# Binding a strand and its flanking loops on an Albugo protein

This site on the Albugo protein AlNc14C188G8365 poses a mixed chemical problem. A β-strand offers backbone hydrogen bonds, while aromatic rings and prolines lie among charged side chains. A 65-residue minibinder has to accommodate them all.

Target sequence: MQPPRYVKAASVTNNCAFAVQIVAIYGTDEQLQAGKEKIHVKKTVAVNECVTFTSQSFQMECWEEVAPLEAVEVEELRNAHDHNVKSSGKKRTYTPEATGIIDVLHLSINPHESNRFIVQCKE

Starting binder: GFHIVVDMSVIEDGYRYLIVRVRDEDDPERRLYYFFVVLDKDGNLVSIEEVDSEEQGFEKFPFNQ

A model of the two together, with the target as the first chain:
Amino acid sequence: MQPPRYVKAASVTNNCAFAVQIVAIYGTDEQLQAGKEKIHVKKTVAVNECVTFTSQSFQMECWEEVAPLEAVEVEELRNAHDHNVKSSGKKRTYTPEATGIIDVLHLSINPHESNRFIVQCKE
Amino acid sequence: GFHIVVDMSVIEDGYRYLIVRVRDEDDPERRLYYFFVVLDKDGNLVSIEEVDSEEQGFEKFPFNQ
Repeated sequence: MQPPRYVKAASVTNNCAFAVQIVAIYGTDEQLQAGKEKIHVKKTVAVNECVTFTSQSFQMECWEEVAPLEAVEVEELRNAHDHNVKSSGKKRTYTPEATGIIDVLHLSINPHESNRFIVQCKE
Repeated sequence: GFHIVVDMSVIEDGYRYLIVRVRDEDDPERRLYYFFVVLDKDGNLVSIEEVDSEEQGFEKFPFNQ
């Protein structure tokens, strides 16, 4: 029987020809219902850069409580320094589908002809 | 002292199931211990069992039984 997913961290590689902004979102809905706020970690990831979104925790009085990684939002970044340049880019949200306990989920952001880019889980 | 981390917490049928990781900071070997803990709806301890790993604890959760 497969357990539900429980992901602690993610390693994300940008294989696209443009930079991306990535927001990792930590915390289960159960933790939110218990009065905790989801943790957001934002990073800009350059072309061919690999970054790690490390495990996050809620600090309790005498203990830590791990906030699992629940989603990774990826947005294409465009250079907006010129007023004639459109700044909006494609945005996608990846929700982990792996089951069981995963210490580090390995993701790649790959170019896609029809969809601009896609977020894929590495093996 | 002890450094205590709740690695996983799940509520099902009014019980709370936890995997707790404990490190004795005074132990020269800095050994790491894992516990599978069950609490009732009021937070009272129902059971506690030392396990060999986080995965072994995870297998004891009700959705894995």

Every structure and binding verdict here comes from computation, not experiment.

Initially, the binder's first strand pairs with target Glu64 and Val66, its helix meets target Lys8, Gly100 and Ile101, and its tail covers target Pro3 and Pro4. Each round mutates the baseline, the best binder so far.

## The paired strand

Q: Is the binder worse than the baseline after valine 6 to serine, serine 9 to histidine and phenylalanine 63 to threonine?

A: Yes, it is predicted to bind far worse, with no reliable placement on the target. Binder Val6 lay against target Trp63 and Glu65, and binder Phe63 covered the prolines. Small polar replacements plausibly weaken both patches, though no single mutation can be blamed.

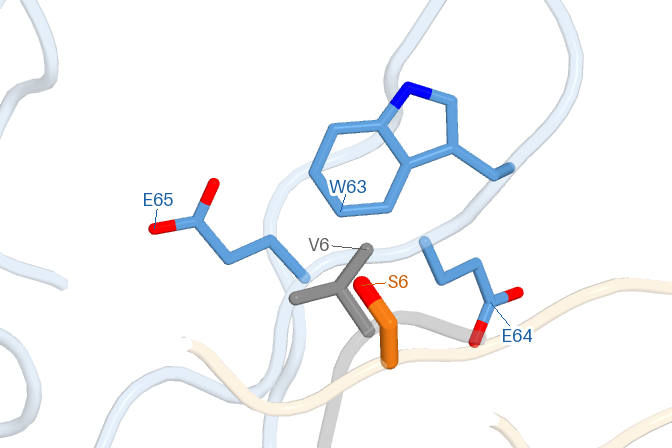
Valine 6 to serine near target Trp63, Glu64 and Glu65, with the old side chain gray, the new one orange and target residues blue. Throughout, dashed lines are the polar contacts of just the one model drawn; some don't hold up in repeat predictions, and the text doesn't count them.

Q: Would isoleucine 4 to valine with methionine 8 to glutamine be worth keeping?

A: Not especially; predicted binding barely changes, so the baseline stays. Binder Val4 preserves the contact with target Trp63 and the backbone bond to Glu64, and binder Gln8 still meets target Tyr6.

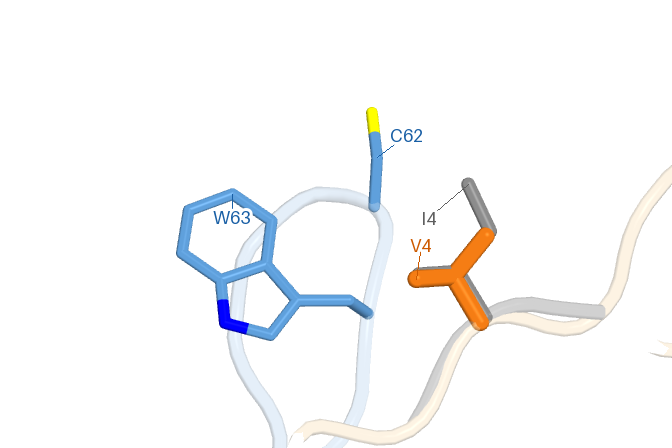
Isoleucine 4 to valine beside target Cys62 and Trp63.

Q: Should isoleucine 4 to alanine, valine 6 to threonine and glutamine 65 to aspartate go into affinity maturation?

A: No; predicted binding falls sharply, and the pose becomes uncertain. Binder Gln65 had no lasting contact, so the likelier cause is a smaller, more polar surface against target Trp63.

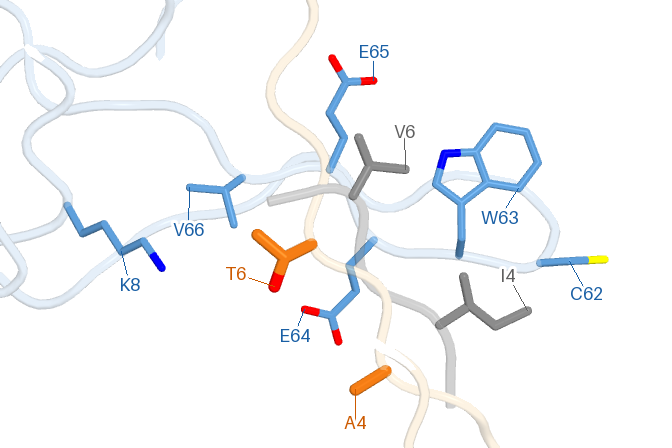
Valine 6 to threonine and isoleucine 4 to alanine, laid onto the earlier pose near target Trp63, Glu64 and Glu65.

Q: Would you expect aspartate 7 to arginine, methionine 8 to glutamine and asparagine 64 to leucine to destabilise the complex?

A: Yes, greatly; no dependable pose is predicted. Binder Asp7 formed a salt bridge with target Lys8, which arginine might repel. Glutamine was tolerated earlier and binder Asn64 had no stable contact, making charge reversal the leading suspect.

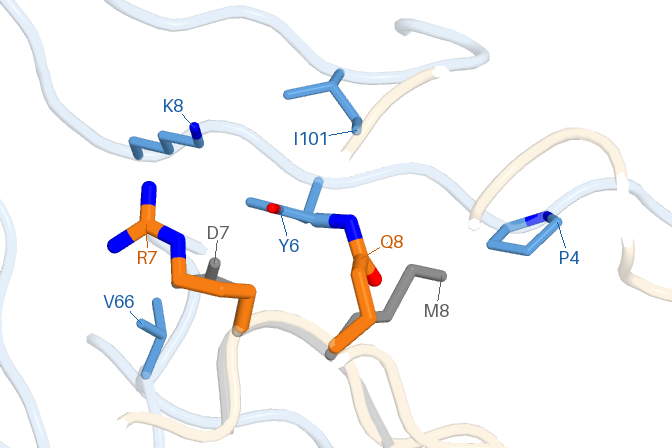
Aspartate 7 to arginine and methionine 8 to glutamine near target Tyr6 and Lys8.

## Around target Tyr6 and Lys8

Q: Is the binder worse after methionine 8 to leucine?

A: No, it is predicted to bind about the same, and the baseline stands. Leucine, similarly hydrophobic, takes over methionine's contact with target Tyr6.

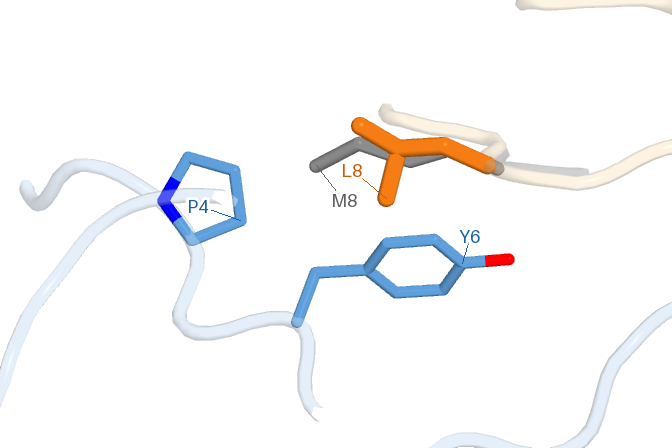
Methionine 8 to leucine beside target Pro4 and Tyr6.

Q: Would aspartate 7 to leucine, isoleucine 11 to valine and phenylalanine 63 to glycine be worth keeping?

A: Not especially; computed binding hardly moves, and none is retained. The salt bridge to target Lys8 disappears, as does binder His3's hydrogen bond to target Glu64, while binder Val11 still meets target Glu30. Glycine gives up most of the proline contact, but binder Phe61 now reaches target Pro4, perhaps compensating.

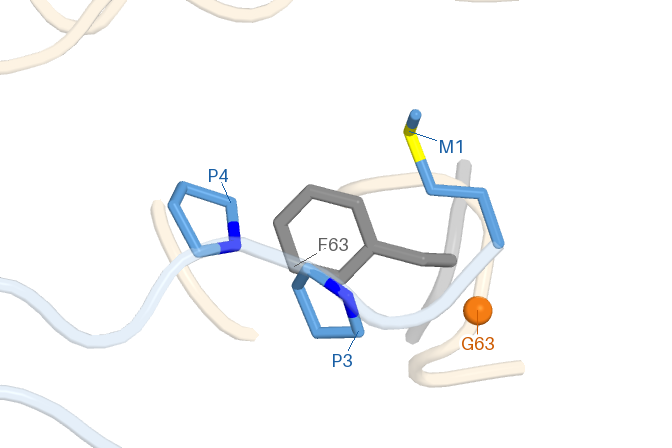
Phenylalanine 63 to glycine near target Met1, Pro3 and Pro4.

Q: Should aspartate 7 to leucine and methionine 8 to phenylalanine go into affinity maturation?

A: They are optional; predicted binding seems unaffected, and the baseline stays. Binder Leu7 trades the salt bridge for a backbone hydrogen bond to target Tyr6, and binder Phe8 touches target Pro4 as well as Tyr6. That salt bridge looks dispensable.

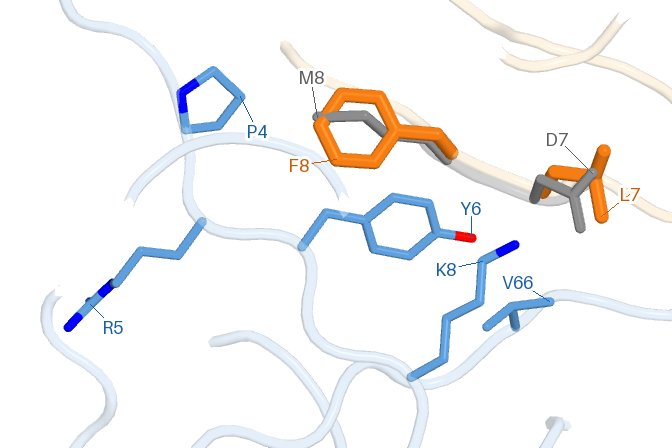
Methionine 8 to phenylalanine and aspartate 7 to leucine near target Pro4, Tyr6 and Lys8.

Q: Would you expect methionine 8 to isoleucine to destabilise the complex?

A: No, modelled stability stays about the same, so the baseline remains. Isoleucine adds target Ile101 to the Tyr6 contact, and binder Val10 and Phe58 also reach that tyrosine. Extra contacts need not improve a prediction.

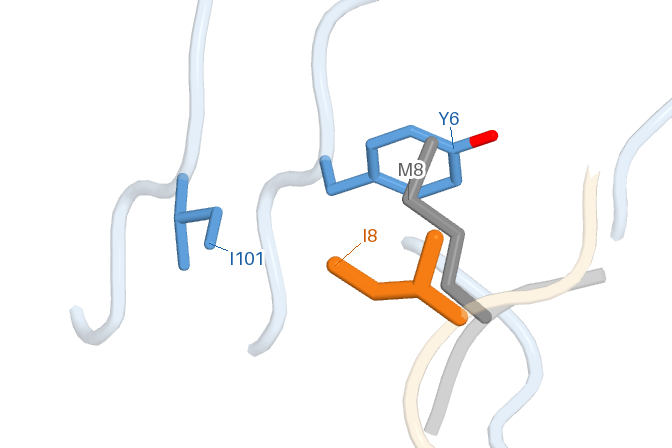
Methionine 8 to isoleucine beside target Tyr6 and Ile101.

Q: Is the binder worse after aspartate 7 to methionine and isoleucine 11 to asparagine?

A: No, it is predicted to bind better and becomes the baseline. Binder Met7 exchanges the salt bridge for a nonpolar contact with target Val66, and binder Asn11 stays against target Glu30. Binder Arg16 gains a salt bridge with target Glu65. Either mutation, or both, could be responsible.

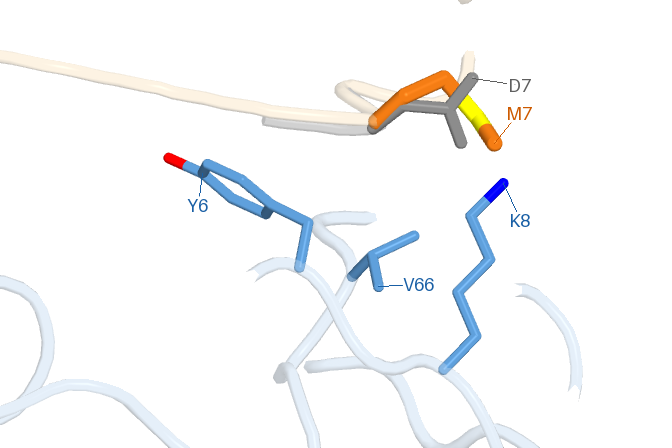
Aspartate 7 to methionine among target Tyr6, Lys8 and Val66.

## Strand, helix and tail

Q: Would valine 5 to phenylalanine be worth keeping?

A: No, predicted binding declines, and valine stays. The ring extends beyond target Glu64 to Ser57 and Val66, while binder Met7 loses its Val66 contact. The bulkier residue may crowd its neighbour.

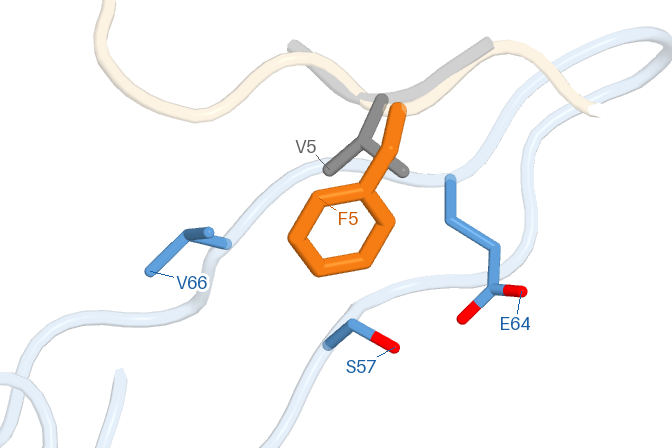
Valine 5 to phenylalanine near target Ser57, Glu64 and Val66.

Q: Should glutamate 12 to arginine and glutamate 54 to asparagine go into affinity maturation?

A: No; they are predicted to undermine binding. Binder Arg12 makes fuller contact with target Met1, but binder Asn54 only grazes target Lys8 and Ile101, and binder Met7 leaves target Val66. Losing Glu54's salt bridge to target Lys8 probably outweighs any relief from repulsion by target Asp103.

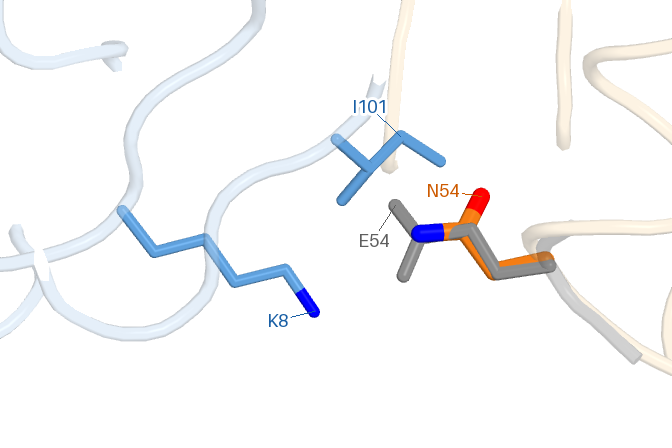
Glutamate 54 to asparagine near target Lys8 and Ile101.

Q: Would you expect valine 5 to phenylalanine, glutamate 55 to lysine and phenylalanine 63 to tryptophan to destabilise the complex?

A: Yes, the predicted loss is large. Binder Lys55 removes a like-charge pairing with target Asp103, and the tryptophan reaches target Met1 as well as the prolines. However, binder Val6 loses target Glu65, binder Met8 loses target Tyr6 and Ile101, and binder Arg21 approaches positive target Lys8. The strand seems to shift, and Phe5, unfavourable alone, probably contributes.

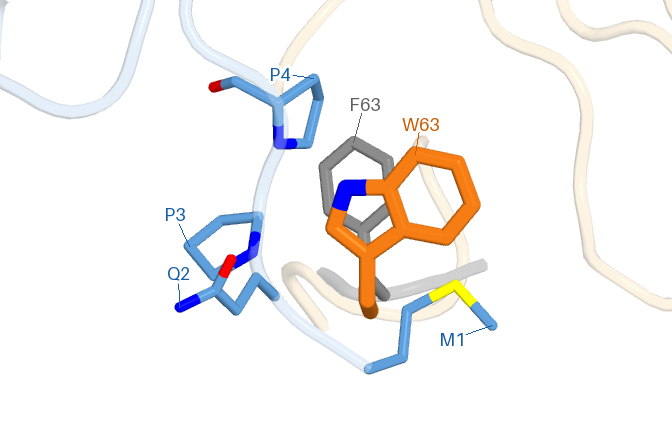
Phenylalanine 63 to tryptophan near target Met1, Pro3 and Pro4.

Q: Is the binder worse after methionine 8 to leucine, phenylalanine 58 to tyrosine and phenylalanine 63 to glycine?

A: No, it is predicted to bind better, and all three enter the baseline. Binder Tyr58 keeps the ring's contacts with target Pro4, Gly100 and Ile101 and adds hydrogen bonds to the backbone of Pro4 and Gly100. Binder Leu8 and Val10 reach target Pro4 as Gly63 largely lets go, and binder Glu54 gains a hydrogen bond to target Tyr6. Leucine and glycine appeared in neutral rounds, so the new hydroxyl is a plausible cause, though untested alone.

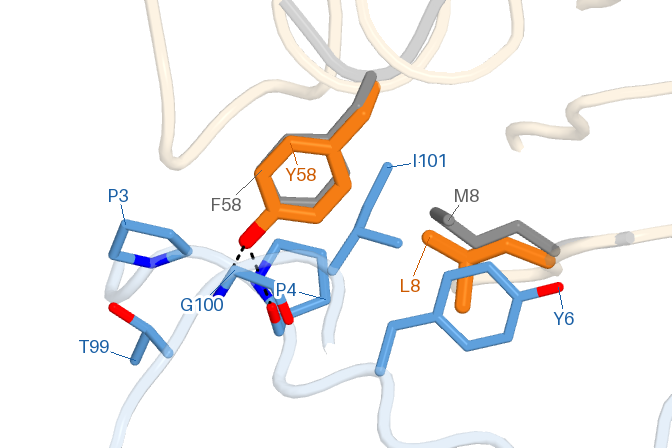
Phenylalanine 58 to tyrosine and methionine 8 to leucine near target Pro4, Tyr6, Gly100 and Ile101.

Q: Would phenylalanine 61 to methionine be worth keeping?

A: Yes, predicted binding improves, and this becomes the baseline. Both side chains rest against target Pro4, and binder Met7 loses some contact with target Tyr6. A flexible chain may fit the proline better, but the contacts do not explain the gain.

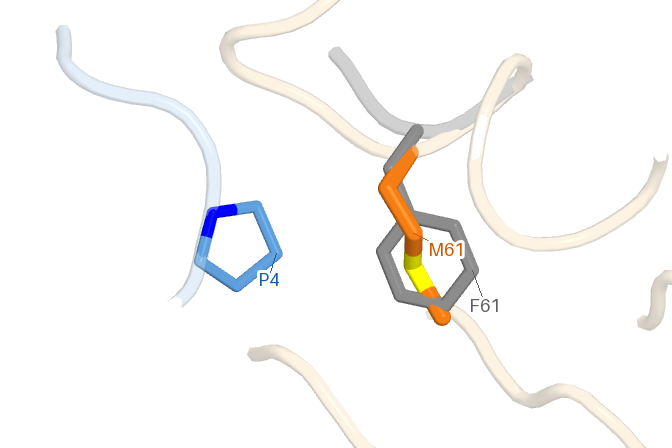
Phenylalanine 61 to methionine beside target Pro4.

## Contacts with target Trp63 and the loops

Q: Should isoleucine 4 to tyrosine, methionine 7 to isoleucine and valine 10 to isoleucine go into affinity maturation?

A: No; they are predicted to undermine binding severely. Binder Tyr4 keeps its backbone bond but loses target Trp63. Binder Ile7 lies against target Tyr6 while binder Glu54 loses its hold on that ring, and binder Ile10 still meets target Pro4. Either loss could matter.

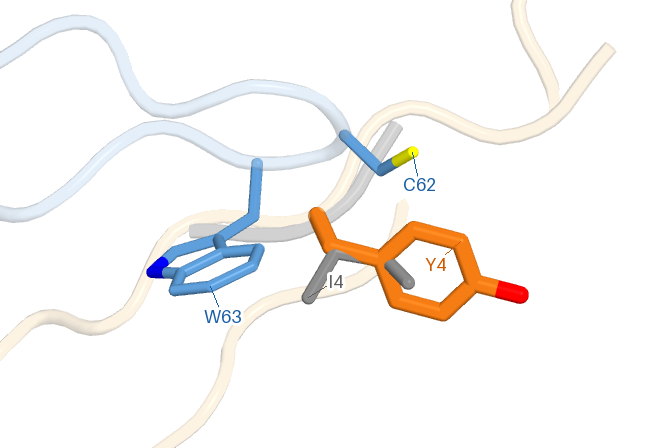
Isoleucine 4 to tyrosine near target Cys62 and Trp63.

Q: Would you expect methionine 7 to leucine, asparagine 11 to valine and glutamate 12 to aspartate to destabilise the complex?

A: No, predicted stability is much the same, and the baseline stays. Binder Leu7 keeps the backbone bond to target Tyr6, and binder Asp12 still meets target Met1. Binder Val11 touches target Glu30 without the earlier backbone hydrogen bond, and binder Arg16 loses its salt bridge. Neither interaction appears essential.

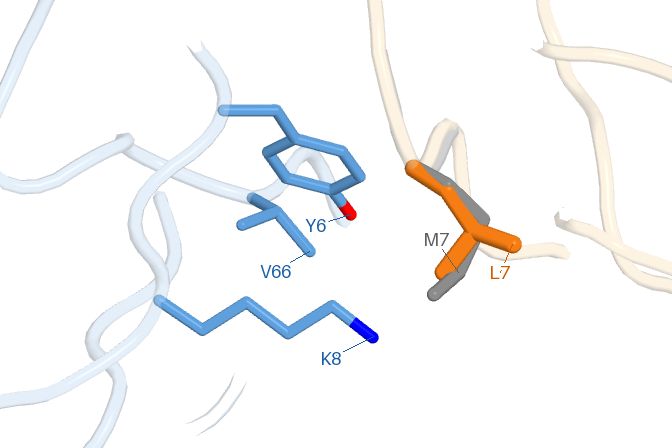
Methionine 7 to leucine near target Tyr6, Lys8 and Val66.

Q: Is the binder worse after glutamate 12 to phenylalanine, glutamate 54 to glycine and methionine 61 to alanine?

A: Yes, it is predicted to bind far worse, with no trustworthy pose. Glycine cannot supply binder Glu54's contacts with target Tyr6, Lys8 and Ile101, and may loosen the helix. Alanine offers less to target Pro4, and phenylalanine adds bulk near target Met1. Their effects cannot be separated.

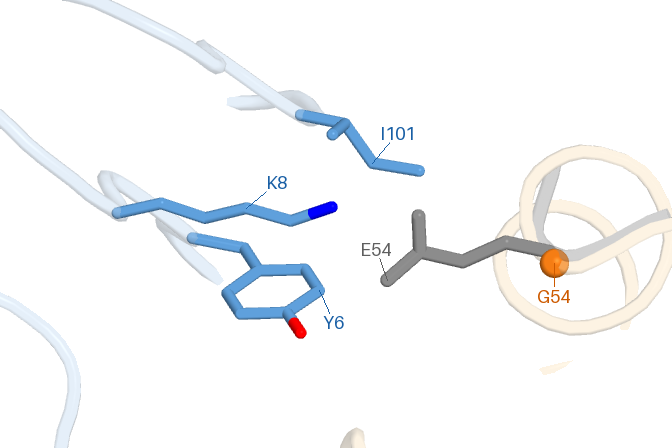
Glutamate 54 to glycine, laid onto the earlier pose near target Tyr6, Lys8 and Ile101.

Q: Would serine 9 to glycine, tyrosine 58 to isoleucine and glycine 63 to proline be worth keeping?

A: No, predicted binding drops steeply, and no convincing pose emerges. Isoleucine lacks the ring and hydroxyl with which binder Tyr58 joined target Pro4 and Gly100. The other positions only brushed the target, although glycine could loosen the strand and proline constrain the tail.

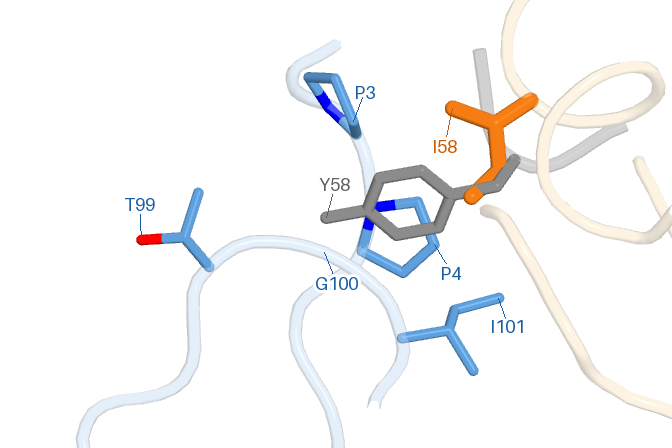
Tyrosine 58 to isoleucine near target Pro4, Gly100 and Ile101.

## What the target asks of a binder

The best design carries Met7, Leu8, Asn11, Tyr58, Met61 and Gly63. It is predicted to bind far better than the starting binder, with a confidently modelled interface.

Final binder: GFHIVVMLSVNEDGYRYLIVRVRDEDDPERRLYYFFVVLDKDGNLVSIEEVDSEEQGYEKMPGNQ

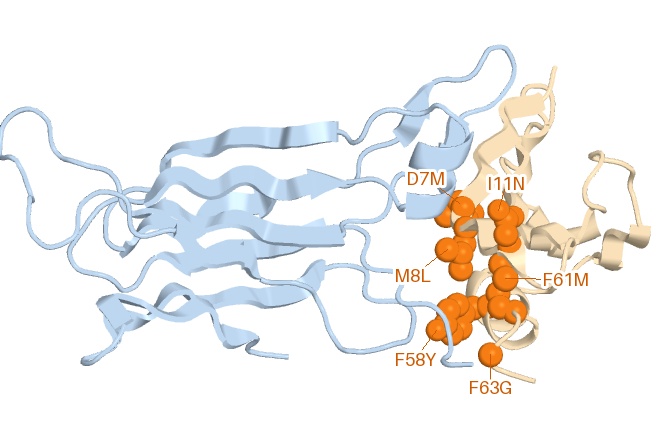
The final complex, with the target pale blue, the binder pale orange and side chains that differ from the start as orange spheres.

The predictions favor a strand paired with target Glu64 and Val66, with branched hydrophobic residues at binder positions 4 and 6 against target Trp63 and a compact valine at 5. Binder position 7 accepts methionine or leucine, position 8 tolerates varied side chains beside target Tyr6, and position 11 takes asparagine or a small branched residue.

On the binder's helix, they favor glutamate at 54 for target Lys8 and Tyr6, and tyrosine at 58 to link the target's Pro4 and Gly100 backbones. In the tail, methionine at 61 suits target Pro4, and position 63 needs no ring.

They disfavor phenylalanine at binder position 5. With less certainty, since these mutations came in combinations, they also argue against alanine or tyrosine at 4, polar residues at 6, positive charge at 7, and removing the acid at 54 or the ring at 58.